Binder substitutions against a flavin reductase like domain-containing protein

The surface covered by this binder combined a leucine-bearing helix, a neighbouring patch of small and polar residues, and a strand leading to a tryptophan. It belonged to a flavin reductase like domain-containing protein from Spirochaetota, and the sequence used may represent a single domain. The starting design, a 69-residue minibinder, met it through its third helix and final residue.

Target sequence: MYVDVPIELLQMNPFTAIGNDGFLITAGNSEKFNTMTASWGSMGVLWGRNILTLYVRGSRYTHQFLEQGEGFTVSFFPPDMKDRLLWCGQHSGRDHDKITETGLTVSSLVGPDGSERVTFNQASLVFSCTKAAALPLAKEAFLLPKIDSFYQDGDFHTMYIGFIDSILSNQ

Starting binder sequence: SSSEEDEEKKKELLEFLDKLEEDYRAKGKPSEAAKEEFEEAMKEIRETLEKNVKEGEDLVYRFMFNLMQ

Predicted complex (target, then binder):
């Protein structure tokens, strides 16, 4: 059972939760969605709103879902789920039924815009977001030469900025 | 978990790292910088696993998640 968490009661270190624990980015609706494992991102304030930022390479299957949709979820999981997150990151939803392979079970959310969003019953903490911006990263914006090494094949990330509509805890 | 569970997990993770290194060597030649970063990460993870299995496990997942970005 998910309960709403006011932002001021959120208890997490974004550096370890994002960078160490990892999370699932999920876009689409219950009829057709895709999810991927990620560990790059941020939490902050922009345009007077609490936001998440996500980074998804143009080659990832989830990129199409994020481009077409109006919202997305970011889902964090208990530590005993890390092997399932690793599996989700190693396989494409293009070629695999990630739900069947990992034992994740789908849960639906409704955003303030009326859009349906997808998360998973096994998630311990879920951020439901409206997509506010999609900003392809470009080589011309990089000011440190070593960053070029992440993009030698030309597969740039798109930065997605989401307004955090709600934070849901499942304890 | 118990120290016996930690030793079993450590063995699993070390075997996983062995396989990861074999796969890395089977790929084409990476840049010298990429090779150094990989080798340094493997060294750090192995050393951490010897000291604290839970911390070492966290480093394995952090490394793998980061690699998939």
């Amino acid at each position: 059972m998910y309960v709403d968490v006011p932002i001021e009661l959120l208890q997490m270190n974004p550096f370890t939760a994002i960078g160490n624990d990892g999370f699932l980015i999920t876009a689409g609706n219950s009829e057709k969605f895709n999810t991927m494992t990620a560990s790059w991102g941020s939490m902050g304030v922009l345009w007077g709103r609490n936001i998440l930022t996500l980074y998804v390479r143009g080659s990832r299957y989830t990129h199409q879902f994020l481009e077409q949709g109006e919202g997305f979820t970011v889902s964090f999981f208990p530590p005993d789920m890390k092997d399932r997150l690793l599996w989700c990151g190693q396989h494409s939803g293009r070629d695999h039924d990630k739900i069947t392979e990992t034992g994740l079970t789908v849960s639906s959310l409704v955003g303030p815009d009326g859009s349906e969003r997808v998360t998973f019953n096994q998630a311990s903490l879920v951020f439901s977001c409206t997509k506010a911006a999609a900003l392809p990263l470009a080589k011309e914006a990089f000011l440190l030469p070593k960053i070029d090494s992440f993009y030698q094949d030309g597969d740039f990330h798109t930065m997605y900025i989401g307004f955090i509509d709600s934070i849901l805890s499942n304890q | 978990s118990s120290s016996e569970e930690d030793e079993e997990k450590k063995k699993e993770l070390l075997e996983f790292l062995d396989k990861l290194e074999e796969d890395y060597r089977a790929k084409g030649k990476p840049s010298e910088a990429a090779k150094e970063e990989f080798e340094e990460a493997m060294k750090e993870i192995r050393e951490t696993l010897e000291k604290n299995v839970k911390e070492g496990e966290d480093l394995v997942y952090r490394f793998m998640f980061n690699l998939m970005q």

All structures and outcomes here were predicted by computer, and none was measured in an experiment. Each mutant was made from and compared with the baseline, meaning the best design up to that point.

The first mutant had serine in place of Met64, which lay against target Leu86, and glutamine in place of Phe65, which nestled among target Asp21, Gly22, Thr37, Leu85 and Leu86. The modelled interface deteriorated. Both new residues only grazed the target, and binder Met68 lost contact with Leu86. Reduced hydrophobic burial was the likely cause, though the two substitutions could not be judged separately.

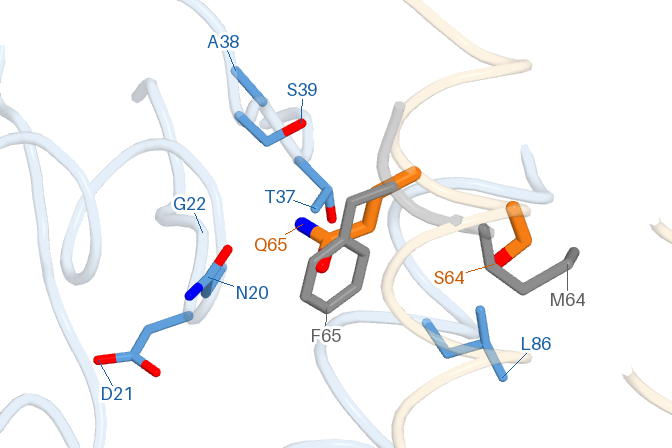
Serine in place of Met64 and glutamine in place of Phe65, with old side chains gray, new ones orange, and target residues including Asp21, Thr37 and Leu86 blue. The close-ups each come from a single predicted structure, whose polar contacts are dashed; the text goes by what most predictions agree on, which may be fewer bonds.

Histidine was tried in place of Gln69, the binder's last residue. The glutamine rested on target Ala38 and Trp40, hydrogen-bonded to the backbone of Ser39, and bonded through its own backbone to Arg57 and His157. The predicted loss was large. The binder could no longer be placed reliably, so contacts offered no explanation, although a rigid ring may fit poorly here.

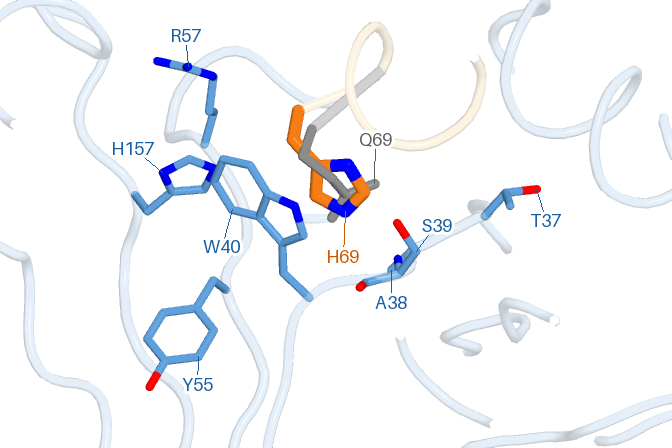
Histidine in place of Gln69, near target Ala38, Ser39 and Trp40.

Phenylalanine went in place of Asn66, which touched and hydrogen-bonded to target Trp40. This mutant performed about as well as the baseline in silico and was not kept. The ring met target Trp40 and Phe150, so aromatic packing may have compensated for the missing hydrogen bond.

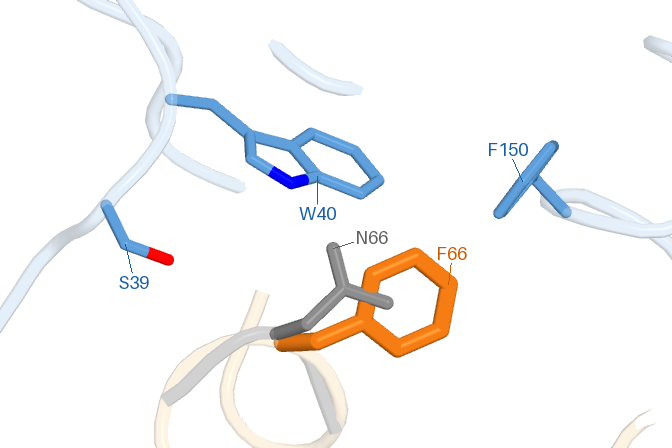
Phenylalanine in place of Asn66, near target Trp40 and Phe150.

Another mutant had arginine in place of Phe65, whose ring lay between target Gly22, Thr37 and the leucines at 85 and 86. It was expected to be a much weaker binder. No dependable arrangement of the complex emerged. Burying a charge in this partly hydrophobic site would plausibly be costly.

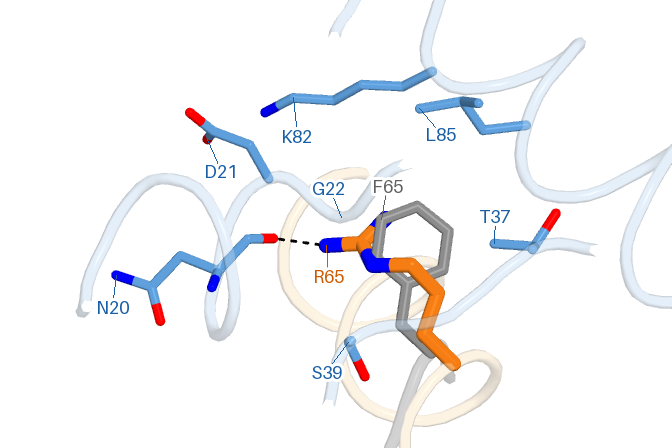
Arginine in place of Phe65, near target Asp21, Gly22, Thr37 and Leu85.

Valine came next, in place of Gln69, whose side chain ran along target Ala38, Ser39 and Trp40. The mutant underperformed in silico. Valine preserved the packing and the backbone bonds to target Arg57 and His157 but lost the hydrogen bond to Ser39, suggesting that glutamine's long, flexible amide suited that stretch of backbone.

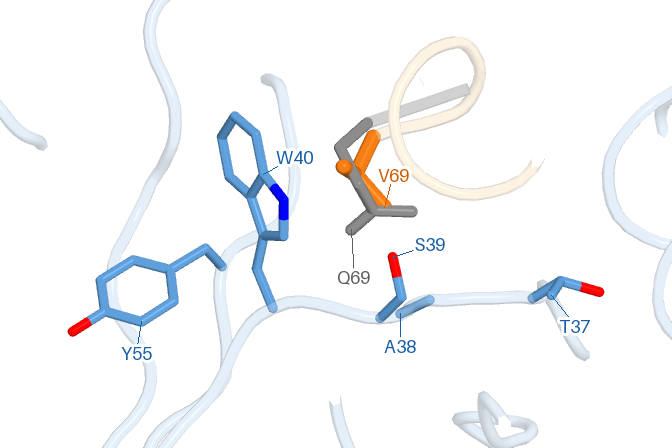
Valine in place of Gln69, near target Ala38, Ser39 and Trp40.

On the binder's second helix, arginine was put in place of Ala34, which had no consistent contact with the target. The modelled interface improved, and this mutant became the baseline. Arginine reached target Ser149 and Phe150, binder Ala33 also met Ser149, and the backbone of binder Phe65 bonded to target Ser39. The longer side chain probably helped by extending the interface to another patch.

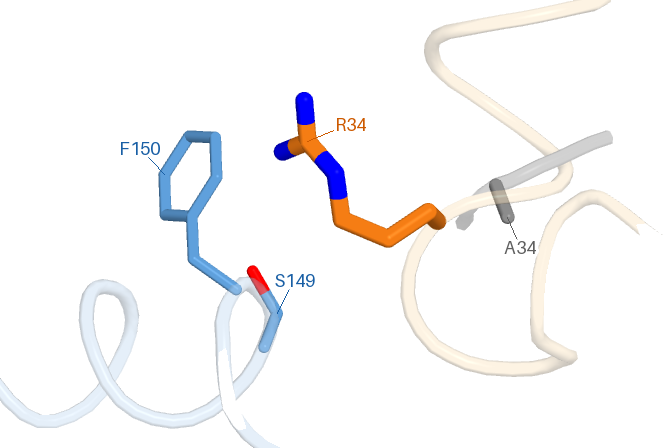
Arginine in place of Ala34, near target Ser149 and Phe150.

Tyrosine was then tried in place of Phe65, which now had that bond to target Ser39 as well as its packing around Gly22, Thr37 and Leu85. The result was a predicted loss. Tyrosine occupied the same site and hydrogen-bonded to the backbone of target Asp21, but binder Tyr61, Arg62 and Gln69 lost packing against target Leu86, Asn20 and Ser39, respectively. Accommodating the hydroxyl may have shifted the helix.

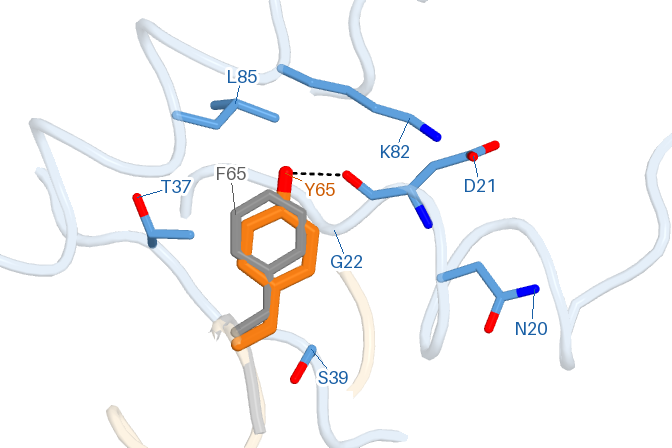
Tyrosine in place of Phe65, near target Asn20, Asp21 and Thr37.

Leucine in place of Arg34 changed the side chain lying on target Ser149 and Phe150. The modelled interface held roughly steady, and arginine stayed. Leucine touched only Ser149, while binder Glu37 formed a salt bridge with target Lys146. A positive charge therefore seemed unnecessary at position 34, where reach may have mattered more.

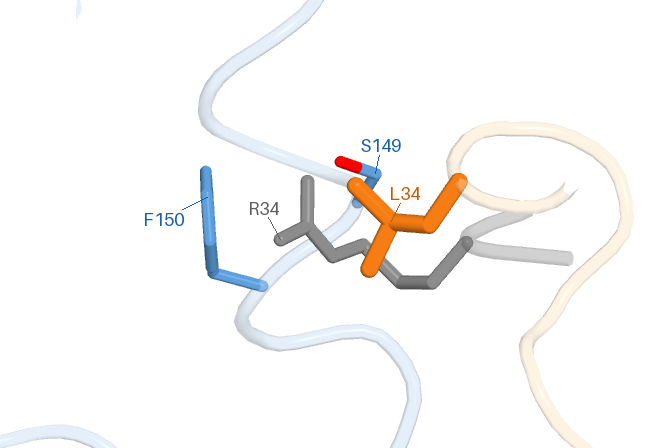
Leucine in place of Arg34, near target Ser149 and Phe150.

A double mutant had tryptophan in place of Tyr61, which contacted target Lys82, Asp83 and Leu86, and alanine in place of Met64, which also touched Leu86. The predicted gain was large, and both substitutions entered the baseline. Tryptophan lay against Lys82 and Leu86, whereas alanine hardly reached the target. Binder Arg34 gained a hydrogen bond to target Ser149, and binder Arg62 gained one to the backbone of target Phe15. The broad indole may have covered the leucine and the lysine's hydrocarbon stem better, but this mutant alone could not divide the credit.

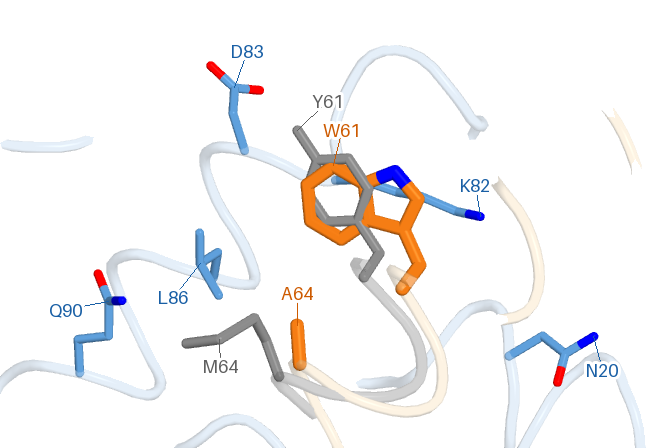
Tryptophan in place of Tyr61 and alanine in place of Met64, near target Lys82, Asp83 and Leu86.

Tyrosine in place of Trp61, which covered target Lys82 and Leu86, was paired with lysine in place of Arg62, which touched target Gly19 and bonded to Asn20 and the Phe15 backbone. This mutant was expected to be a weaker binder. Tyrosine kept the same partners, while lysine merely brushed Gly19 and Asn20 and made neither bond. The smaller ring or the lost bonds could have been responsible.

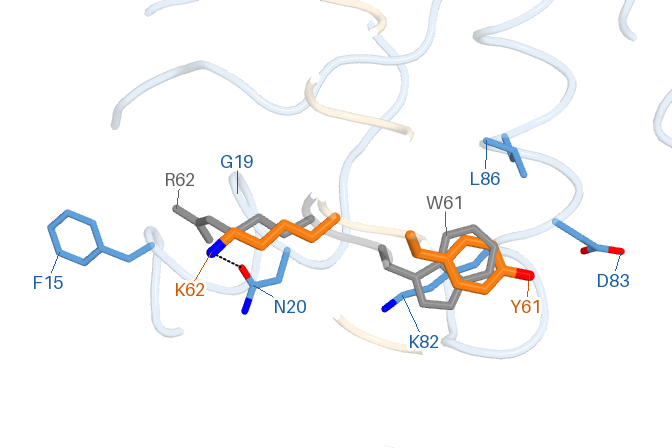
Tyrosine in place of Trp61 and lysine in place of Arg62, near target Phe15, Asn20, Lys82 and Leu86.

The next mutant had leucine in place of both Arg62, the hydrogen-bond partner of target Phe15 and Asn20, and Asn66, the partner of target Trp40. The modelled interface deteriorated sharply. Binder Leu62 scarcely reached Gly19 and Asn20, Leu66 touched Trp40 without bonding, and Phe65 lost contact with target Asn20 and Gly22. Removing both polar anchors probably loosened the helix, though their separate shares were unknown.

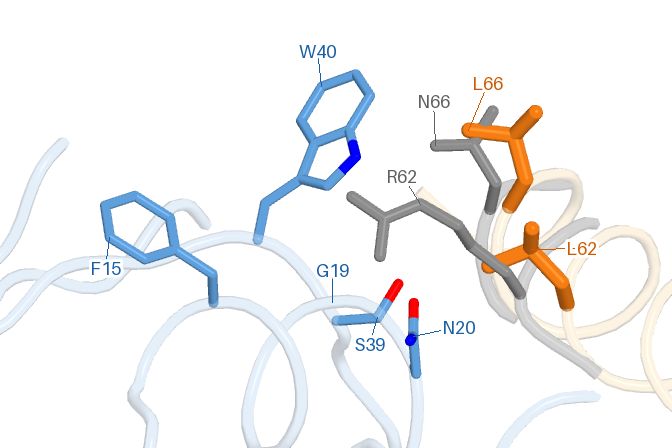
Leucine in place of both Arg62 and Asn66, near target Phe15, Asn20 and Trp40.

Isoleucine was put in place of Met68, which lay across target Leu86, Gly89 and Gln90 and bonded through its backbone to Arg60. There was no clear predicted gain or loss, and methionine was retained. Isoleucine kept those contacts and added target Thr37, suggesting that a branched hydrophobic residue of similar size could fill the same space.

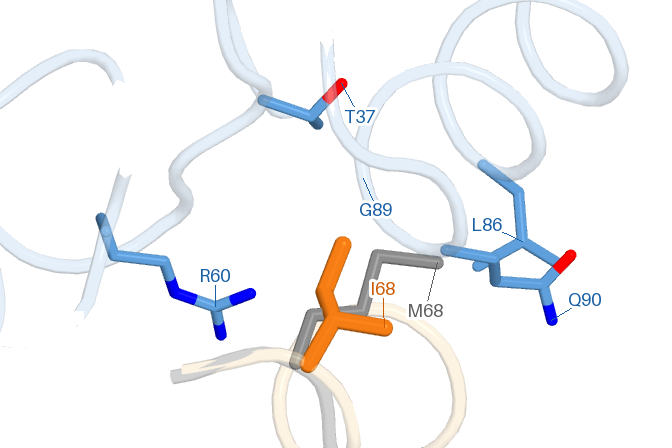
Isoleucine in place of Met68, near target Thr37, Leu86, Gly89 and Gln90.

Tyrosine in place of Trp61, the ring on target Lys82 and Leu86, was then tried alone. It underperformed by a wide margin in silico. Tyrosine still touched both residues, but binder Arg62 lost its bond to the target Phe15 backbone. Tryptophan thus mattered in its own right, at least alongside Ala64, perhaps by burying more surface and positioning its neighbour. Because the earlier mutant with both tyrosine and lysine had suffered less, its loss could not be pinned on lysine.

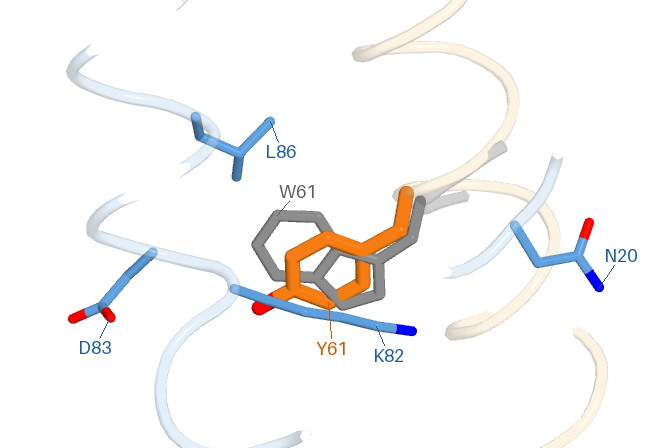
Tyrosine in place of Trp61, near target Lys82, Asp83 and Leu86.

Tyrosine also went in place of Arg62, which lay along target Gly19 and bonded to Phe15 and Asn20. A large predicted loss followed. The ring rested against Gly19 and Asn20 but formed neither hydrogen bond. This polar edge, close to target Asp21, may prefer a flexible, positively charged side chain to a rigid, neutral one.

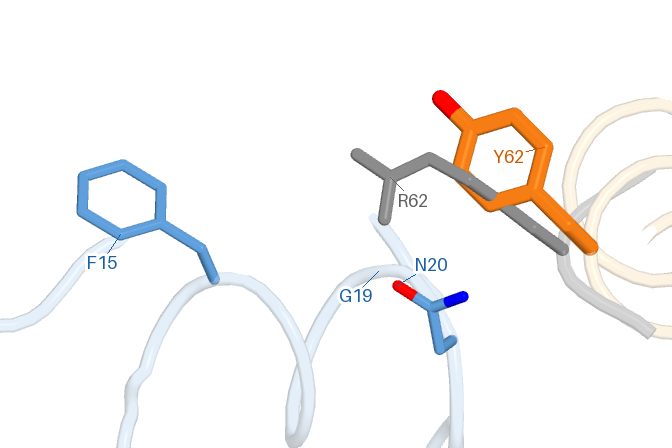
Tyrosine in place of Arg62, near target Phe15, Gly19 and Asn20.

Alanine was introduced in place of both Arg34, which engaged target Ser149 and Phe150, and Met68, which spanned target Leu86, Gly89 and Gln90. The mutant was expected to be a far weaker binder. Ala34 made no lasting contact, and binder Ala33 let go of Ser149. Ala68 kept only Gly89 and the backbone bond to target Arg60. Lost packing at both sites probably contributed, but the effect of shortening Met68 was not isolated.

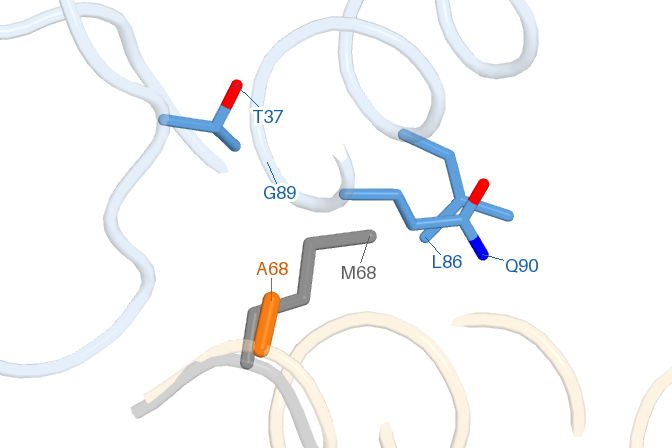
Alanine in place of Met68, near target Thr37, Leu86, Gly89 and Gln90.

Leucine was tried in place of Met68, on the same patch of target Leu86, Gly89 and Gln90. The modelled interface was about as good as before, and the baseline stood. Like isoleucine, leucine preserved the existing contacts and reached target Thr37, again suggesting that hydrophobic bulk counted for more than exact shape.

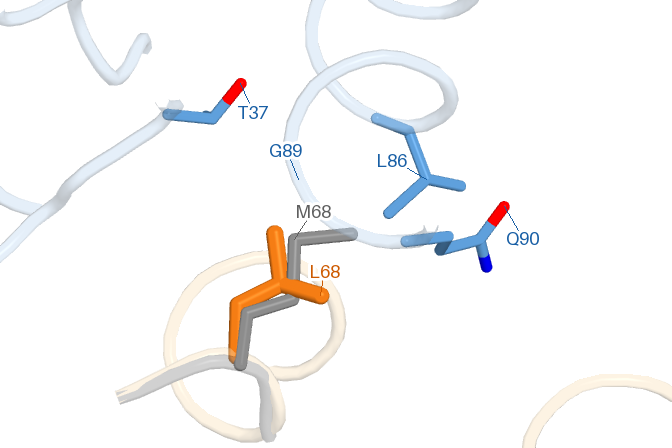
Leucine in place of Met68, near target Thr37, Leu86, Gly89 and Gln90.

The best design overall carried arginine in place of Ala34, tryptophan in place of Tyr61 and alanine in place of Met64. It far outperformed the starting design in silico, and its interface was predicted with confidence.

Final binder sequence: SSSEEDEEKKKELLEFLDKLEEDYRAKGKPSEARKEEFEEAMKEIRETLEKNVKEGEDLVWRFAFNLMQ

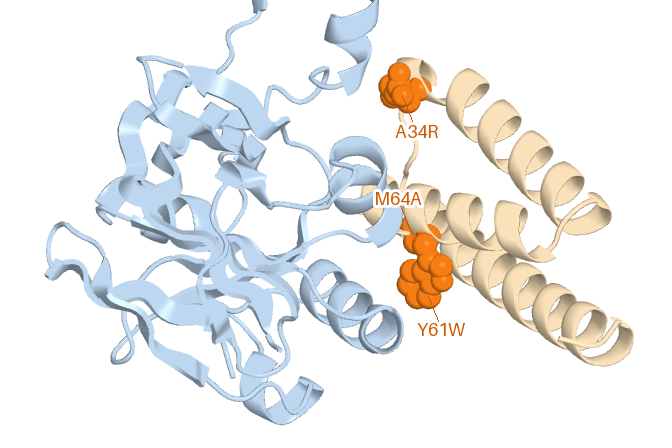
The whole final complex, with the target pale blue, the binder pale orange and the side chains that differ from the start as orange spheres.

The predictions favored a binder whose third helix carried tryptophan at 61 against target Lys82 and Leu86, phenylalanine at 65 against target Gly22, Thr37 and Leu85, and methionine, isoleucine or leucine at 68. Alanine sufficed at 64 alongside the tryptophan. Around this hydrophobic core, they favored arginine at 62 for target Phe15 and Asn20, and glutamine at 69 for the target Ser39 backbone. Either asparagine or phenylalanine served at 66 beside target Trp40, and arginine or leucine at 34 extended the interface to target Ser149.

The predictions argued against tyrosine at 61, 62 or 65, arginine at 65, and histidine or valine at 69. They also disfavored three pairs of substitutions: serine at 64 with glutamine at 65, leucine at both 62 and 66, and alanine at both 34 and 68.